The target was an SDR family NAD(P)-dependent oxidoreductase from Spongiibacter.

Target sequence: MEGAVKPTWAISKSEIERVMAVNFYGVVNGTRLFLPQLFANGEGAVINVSSVFGLIGTPSNSDYCASKFAVRGYTEALMVELQDSPVDAYLVHPGGIATNIVKKREGQAFNRKFLTTAPEDIVEVVIRAVLGKRPRIVFGNQAFSIRLASGLLPLKLRNWILWRKMRDVLDGAHYPS

Starting minibinder: MEDEVTPEQVARAISLLRRAVRGDGRISPEDEEELAKFVEATGNIFHFLDILLRLSKGDRRAAIKILADLIRAMFSQ

Modelled complex:
Amino acid sequence: MEGAVKPTWAISKSEIERVMAVNFYGVVNGTRLFLPQLFANGEGAVINVSSVFGLIGTPSNSDYCASKFAVRGYTEALMVELQDSPVDAYLVHPGGIATNIVKKREGQAFNRKFLTTAPEDIVEVVIRAVLGKRPRIVFGNQAFSIRLASGLLPLKLRNWILWRKMRDVLDGAHYPS
Amino acid sequence: MEDEVTPEQVARAISLLRRAVRGDGRISPEDEEELAKFVEATGNIFHFLDILLRLSKGDRRAAIKILADLIRAMFSQ
């Protein structure tokens, strides 16, 4: 579920609660229901979907980023808990596909980019990572560079770069008084 | 609001996945719609990945087909 795409002070409590209920608690419920079956099988994989916005915070996305950071934190804790078990947890950070923080008038470009990624290719990337035992799965446009920046850049520098990259697509109606 | 998935819904989803694997990855329109609703409720299509690989005994083709078809169904609305 996408966020409200508004400055933090414009996002209502009910809007963030709804994003959290779907994006985070949906993952919690799925994990809680599937995990016992995997333990009973003596093997298996829990695969939770975050976002590149679970690696960095971006303007107008505080509700969405919060939900995706929560999925990341939940899943990374689970990975540690599962270290000696026959079950593994995996965390997927898709990027590029979810670049719709751009204003509505560019919806045609978004639709074309979204439609060019074959579902089979997305599934194949995830299967290969699971079979290869790689717990963090990063794919899509700019996802790798965001992954590197989240780990390597000092926060103040990353915030400055991120604002300069994004401010021009956020000007106007999204930052009312 | 249907934010919570029940154990009964999971068992139902697994039975539909088993039927799809028996059909060589083909899913009836009714089963596809029901599975797609389950995926929307959990926000995560990959919950099925491990189960499908086990049900297909490691044959990735059926798993890829089923999951790809579900992705398409979710975006065709």

All structures and binding effects described here were computed, and none was measured.

## Variant 1

The first swaps were Arg54→Ile/Ala68→Leu/Ile71→Glu. Binder Arg54, in helix 3, had formed a salt bridge with target Glu43. In helix 4, Ala68 and Ile71 had rested on target Pro119, with Ala68 also meeting target Glu120.

In the model, these swaps left the binder far worse at binding, and the starting design remained the parent. No reliable pose emerged. The lost charge pair, crowding at position 68 or a carboxylate against a nonpolar proline could each have contributed.

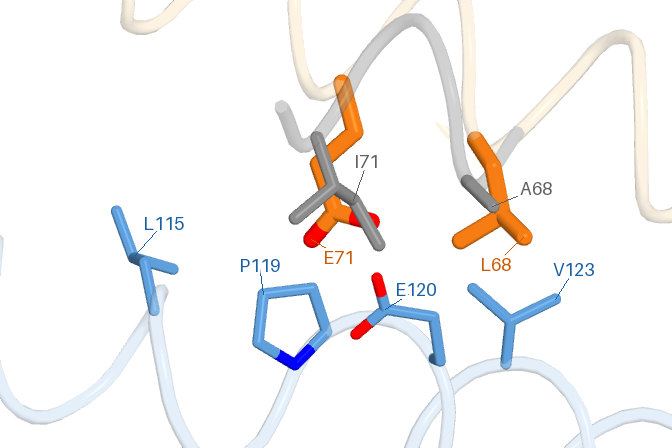
Ile71→Glu and Ala68→Leu near target Pro119, Glu120 and Val123, with old side chains gray, new ones orange and target residues blue. Throughout, dashed lines are the polar contacts of just the one model drawn; the text follows the consensus of the predictions, so the two can differ.

## Variant 2

Glu4→Leu/Val10→Lys changed the binder's opening loop, where Glu4 had grazed target Asn29, and helix 1, where Val10 had touched target Leu33 and Phe34.

Following these swaps, the binder was predicted to bind more tightly, and it became the parent. Leu4 found no lasting partner. Lys10 kept valine's contacts and hydrogen-bonded to target Gln37 and the Leu33 backbone, while binder Phe38 also reached Leu33. Lysine plausibly suited this spot because its hydrocarbon stem can cover nonpolar residues while its tip reaches polar groups.

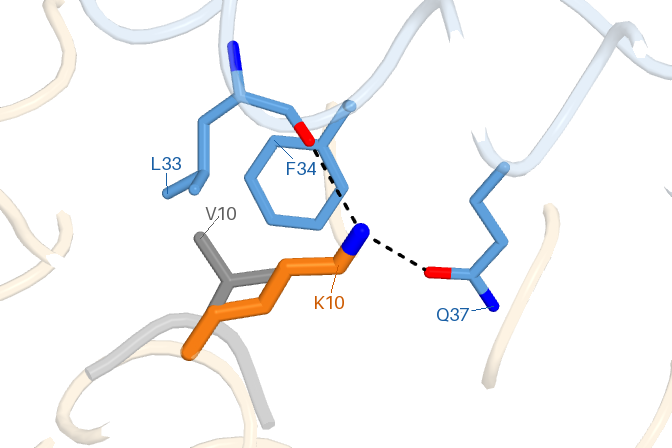
Val10→Lys beside target Leu33, Phe34 and Gln37.

## Variant 3

Next came Asn44→Tyr/Gln77→Tyr. Binder Asn44, in the loop before helix 3, had hydrogen-bonded to the target's Ile47 backbone and touched its Val49. The terminal Gln77 had brushed target Lys103.

Predicted binding strength shrank, so the parent stayed. Tyr77 made no stable contact, while Tyr44 shifted to target Gly30, Thr31 and Phe34. Binder Thr42 and His47 both lost target Gly30, suggesting that the large ring displaced its neighbours.

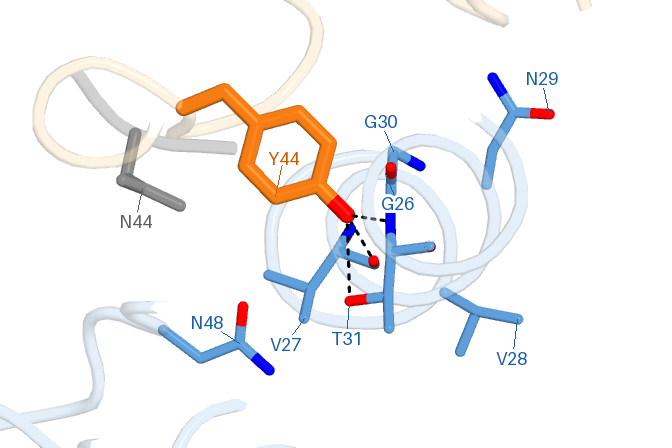
Asn44→Tyr near target Gly30, Thr31 and Asn48.

## Variant 4

Thr42→Arg/Asn44→His replaced binder Thr42, which had lain in helix 2 against target Gly30, and Asn44, the partner of target Ile47 and Val49.

This binder was expected to bind far less avidly than the parent and was dropped. It could not be placed with confidence. Glycine lets a partner approach closely, so there may have been too little room for the larger side chains.

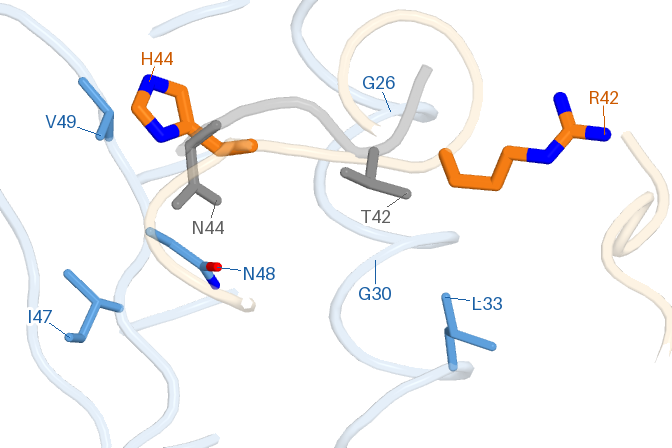
Asn44→His and Thr42→Arg near target Gly30, Ile47 and Val49.

## Variant 5

In Phe38→Ile/Arg60→Met, the outgoing Phe38 of helix 2 had covered target Leu33 and Phe34, and Arg60 of helix 4 had leaned on target Ile127.

The computed affinity fell, and the parent was kept. Met60 touched target Ile127 and Leu131, and binder Asp50 reached target Leu38 and Gly44, but Ile38 had no steady partner. Losing the aromatic ring probably outweighed those gains.

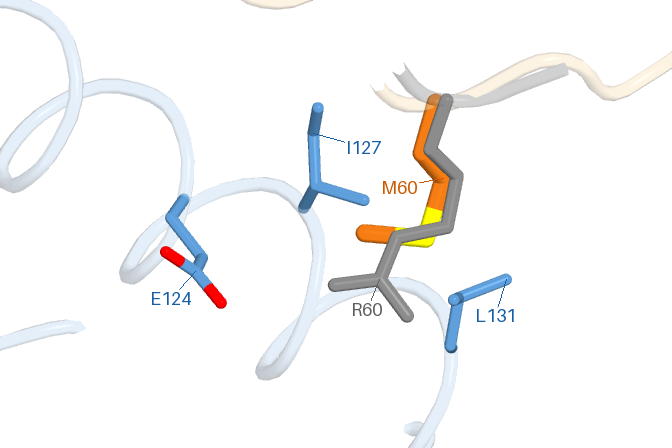
Arg60→Met beside target Glu124, Ile127 and Leu131.

## Variant 6

Phe38→Tyr/Leu67→Ala altered the same ring over target Leu33 and Phe34, along with Leu67, which had met target Val123 from helix 4.

The pair hurt predicted binding and was set aside. Ala67 still touched Val123, but Tyr38 no longer held the target. The added hydroxyl may have been unwelcome on a nonpolar patch, and alanine probably buried less surface than leucine.

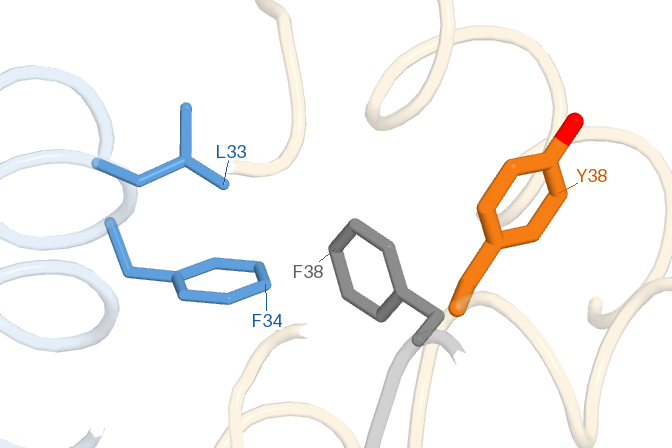
Phe38→Tyr with target Leu33 and Phe34.

## Variant 7

The swaps here were Arg54→His/Ile64→Pro. Binder Arg54 had engaged target Asn41 and Glu43, while Ile64, in helix 4, had nestled against target Glu120, Val123 and Ile127.

In the model, the variant appeared much worse at binding, leaving the parent in place. No trustworthy pose was found. Proline lacks the backbone NH that a helix uses for hydrogen bonding and may have distorted helix 4, although the histidine's share was unknown.

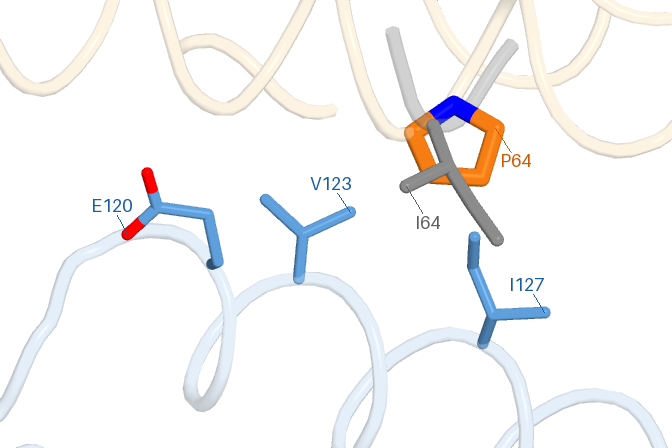
Ile64→Pro beside target Glu120, Val123 and Ile127.

## Variant 8

Arg54→Ile/Phe75→Asp replaced the arginine paired with target Glu43 and a helix 4 ring that had touched target Ala98.

After these swaps, the binder was predicted to bind about as tightly as the parent, which was retained. Ile54 only skimmed target Asn41, and Asp75 had no stable partner, while binder Asp50 gained target Gly44 and a hydrogen bond to the target's Ala45 backbone. The salt bridge thus seemed replaceable, pointing to the helix 4 swaps as the likelier trouble in variant 1.

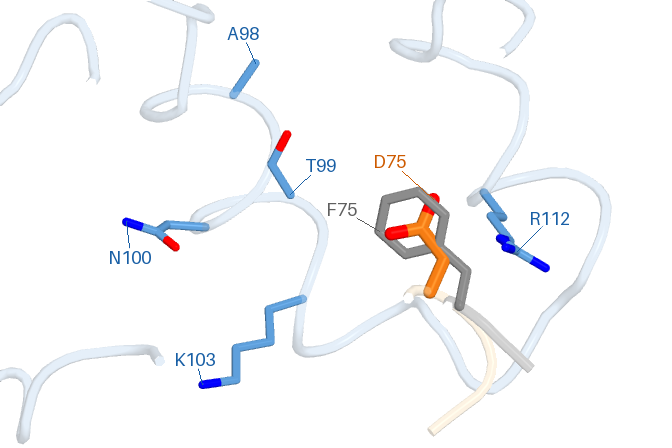
Phe75→Asp near target Ala98, Lys103 and Arg112.

## Variant 9

Asn44→Asp/Ile45→Val/Ile51→Pro changed helix 3 and the loop before it. Binder Asn44 had contacted target Ile47 and Val49, Ile45 had lacked a regular partner, and Ile51 had touched target Phe34.

Modelled binding strength grew, and this variant became the parent. Asp44 stayed on target Val49 without the bond to Ile47, Val45 remained uninvolved, and Pro51 kept target Phe34. Binder Asp50 gained target Leu38, while Lys10 lost its bond to target Gln37. These contacts did not clearly explain the improvement.

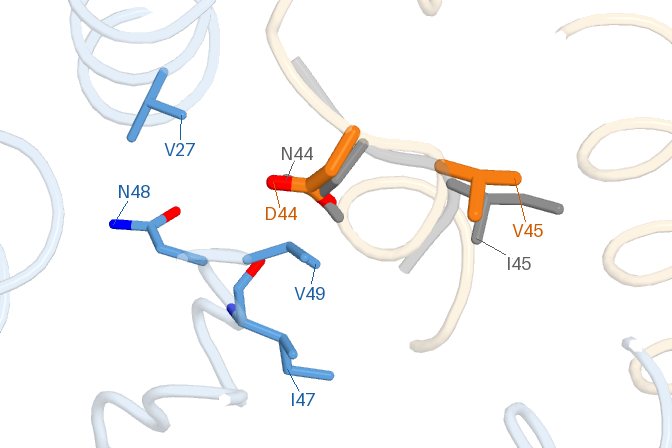
Asn44→Asp and Ile45→Val near target Ile47, Asn48 and Val49.

## Variant 10

Arg60→Val/Phe75→Gln lay within helix 4. Binder Arg60 had rested on target Ile127, whereas Phe75 had no persistent contact in this parent.

The binder was expected to bind much less avidly, and the parent stood. There was no dependable pose to inspect. Valine, short and branched near the backbone, may have both fallen short of Ile127 and weakened the helix.

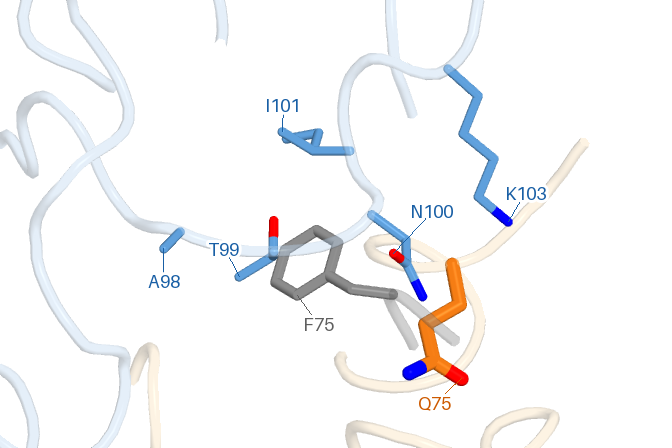
Phe75→Gln near target Ala98, Asn100 and Lys103.

## Variant 11

Val5→Ala/Phe75→Gln combined the same swap at the unengaged Phe75 with one in the opening loop, where Val5 had touched target Leu33.

Predicted affinity rose, and both swaps entered the parent. Ala5 settled against target Asn29, perhaps because a smaller side chain let the loop sit differently, while Gln75 stayed unengaged. Its tolerance here suggested that Arg60→Val had driven the loss in variant 10.

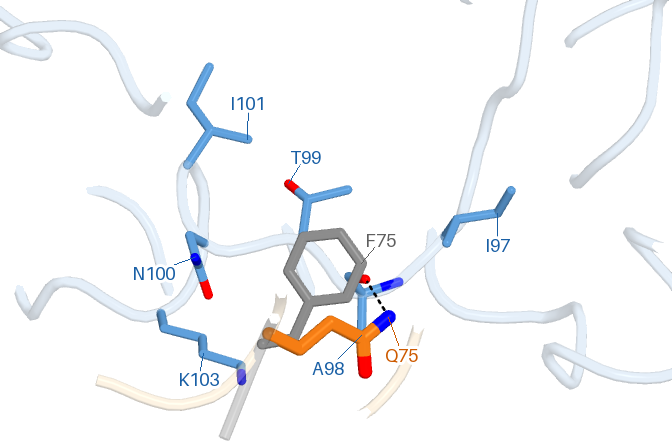
Phe75→Gln near target Ile97, Ala98 and Lys103.

## Variant 12

Pro7→Glu/Leu16→Ala/Met74→Leu followed. In helix 1, Pro7 had touched target Leu33. Neither Leu16, in the same helix, nor Met74, in helix 4, had held the target.

Together they hurt modelled binding and were discarded. Glu7 still met Leu33, the other swapped residues stayed out of contact, and binder Leu4 gained target Asn29. The contacts did not explain the decline, though losing proline's rigidity or leucine's bulk might have loosened the binder's own fold.

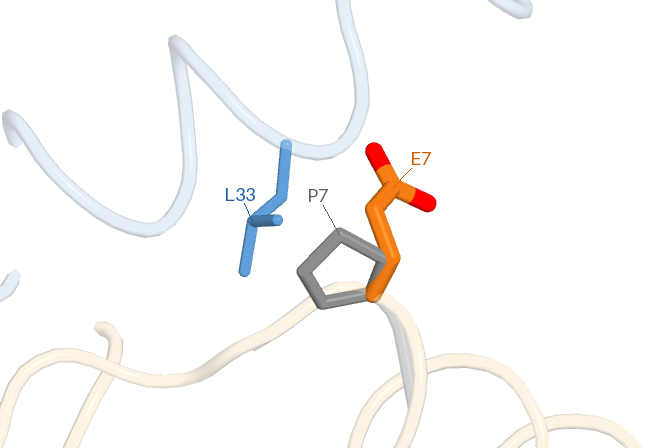
Pro7→Glu beside target Leu33.

## Variant 13

Leu67→Val/Ile71→Pro changed helix 4, where Leu67 had met target Val123 and Ile71 had met target Pro119.

In the model, this left the binder far poorer at binding, so the parent was unchanged. The pose was uncertain. Both replacements favor helices less than the originals, so they may have disturbed the surface that helix 4 presented to the target.

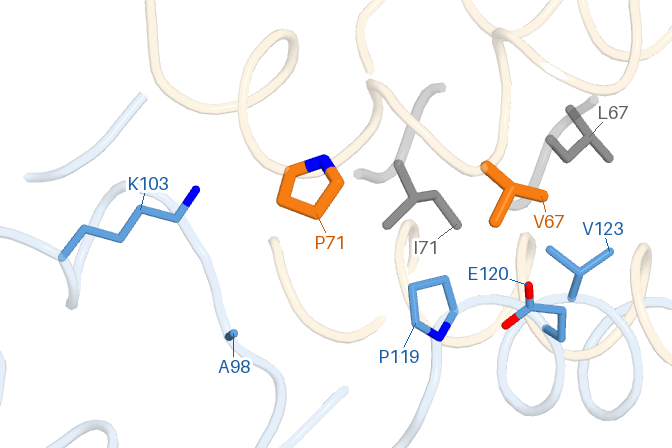
Ile71→Pro and Leu67→Val, laid onto the parent's pose, near target Pro119, Glu120 and Val123.

## Variant 14

Ala5→Met/Ala41→Ser replaced loop residue Ala5, which had sat on target Asn29, and Ala41 of helix 2, which had brushed target Gly26 and Asn29.

Following these swaps, the binder was predicted to bind less tightly and was not kept. Met5 moved to target Leu33, and Ser41 only grazed target Gly26. Although binder Leu4 and His47 gained contacts, Phe38 lost target Leu33 and Phe34. As in variants 5 and 6, a decline accompanied the loss of that packing, here possibly through competition from methionine.

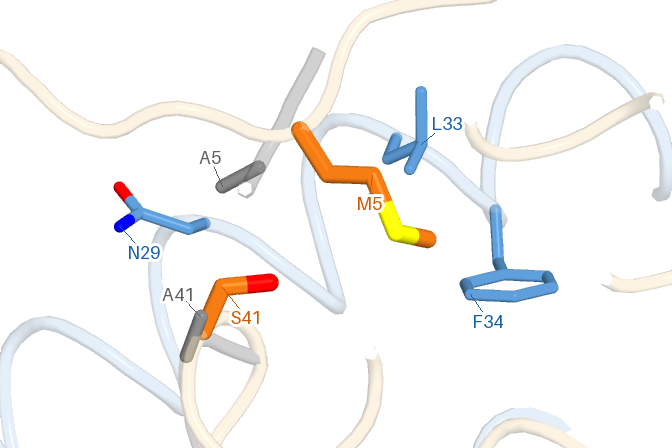
Ala5→Met and Ala41→Ser near target Asn29, Leu33 and Phe34.

## Variant 15

In Gly43→Ser/Leu67→Met, loop residue Gly43 had lightly touched target Gly26 and Val27, and Leu67 had lain against target Val123.

This binder was expected to bind more avidly than the parent and replaced it. Ser43 hydrogen-bonded to the target's Val22 backbone and pressed against its Gly26, while Met67 retained target Val123. Binder Asp3 also met target Asn29, as did the backbones of Leu4 and Ala5 through hydrogen bonds. Serine plausibly supplied a polar group small enough for this close approach, but neither swap was tested alone.

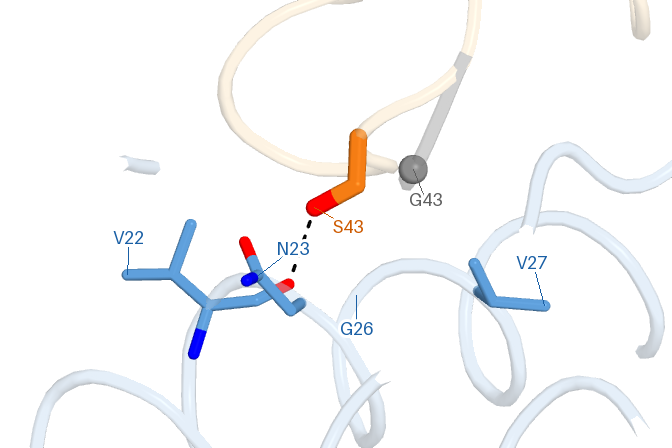
Gly43→Ser beside target Val22, Gly26 and Val27.

## Variant 16

Gln9→Ser/Asp24→Gly changed a helix 1 residue and a loop residue, neither in sustained contact with the target.

The computed affinity fell, and the parent carried on. The new residues were likewise unengaged. Despite gains at binder Ala5 and Ser43, Met1 lost target Ala21 and Tyr25, and Asp3 lost its packing against target Asn29. Any effect was probably indirect, perhaps through a more flexible backbone.

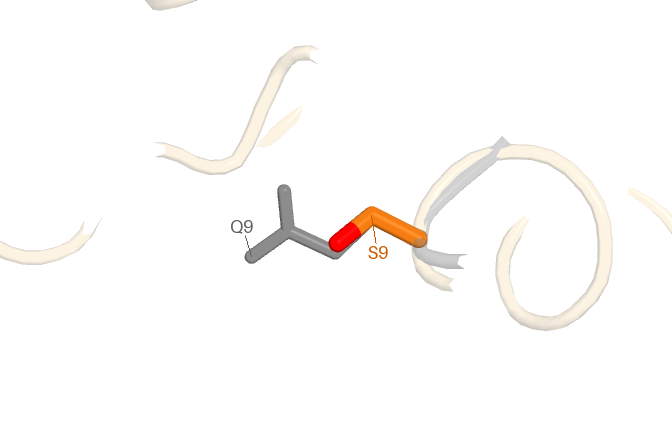
Gln9→Ser, with no target residue close enough to be drawn.

## Variant 17

The next pair was His47→Glu/Arg72→Gln. In helix 3, His47 had touched target Gly30 and Phe34 and hydrogen-bonded to target Asn48. In helix 4, Arg72 had covered target Pro119 and formed a salt bridge with target Glu120.

Predicted affinity fell sharply, and the parent was kept. No convincing pose remained. Burying a carboxylate beside Phe34 and giving up the charge pair could both have been costly.

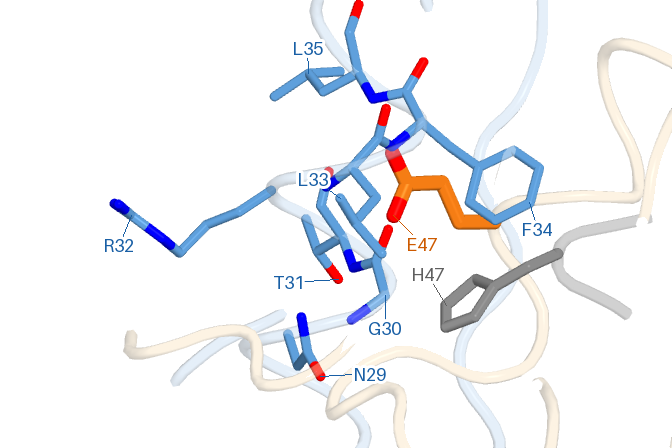
His47→Glu, laid onto the parent's pose, near target Gly30, Thr31 and Phe34.

## Variant 18

Glu2→Val/Ala62→Ile/Ser76→Ala altered the opening loop at position 2 and helix 4 at positions 62 and 76. None had consistently touched the target.

The combination greatly hurt predicted binding and was dropped. The new residues found no steady partners, and binder Met1 and Asp3 lost the same packing as in variant 16. That hardly explained so large a decline, although Ile62 might have crowded the binder's own fold.

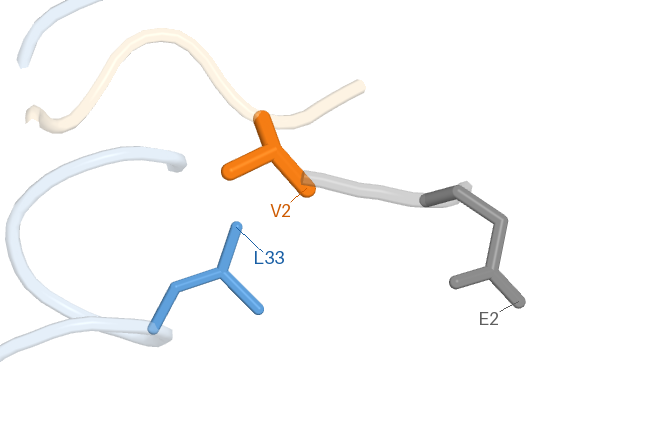
Glu2→Val near target Leu33, with the parent laid onto the new pose.

## The resulting design

Variant 15 was the best overall, with a confidently modelled interface and far better predicted binding than the start. It carried Glu4→Leu/Val5→Ala/Val10→Lys/Gly43→Ser/Asn44→Asp/Ile45→Val/Ile51→Pro/Leu67→Met/Phe75→Gln.

Final sequence: MEDLATPEQKARAISLLRRAVRGDGRISPEDEEELAKFVEATSDVFHFLDPLLRLSKGDRRAAIKIMADLIRAMQSQ

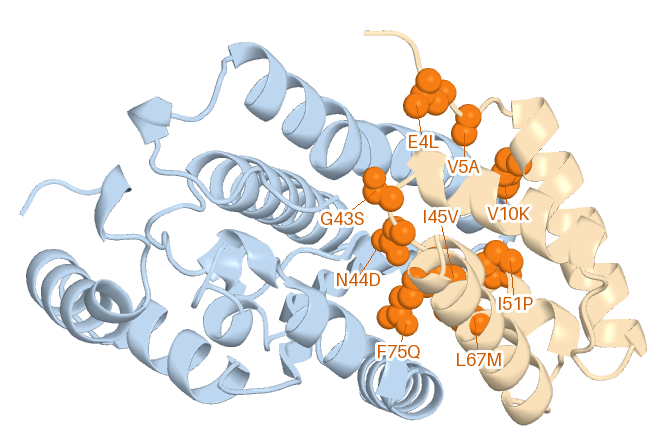
The final complex, with the target pale blue, the binder pale orange and side chains that differ from the start as orange spheres.

The predictions favored covering target Leu33 and Phe34 with phenylalanine at binder position 38 and lysine at 10, supported by Pro7, His47, Phe48 and Pro51. Binder Phe46 and Leu49, never varied, supplied nonpolar bulk between the target's Ile47 strand and its Val123–Ile127 helix. Along that helix, the best design used long side chains at binder positions 60 and 67, nonpolar Ile64 and Ile71, a small Ala68, and Arg72 opposite target Glu120.

Where the chains approached closely, the predictions preferred compact binder residues: alanine at 5, threonine at 42, serine at 43 and aspartate at 44. Positions 54 and 75 appeared more permissive. Because swaps always came in groups, each preference remained an inference. The changes to avoid, by these predictions, were bulk at 42, 44 or 68, loss of Phe38, valine at 60, negative charge at 47 or 71, and proline within helix 4.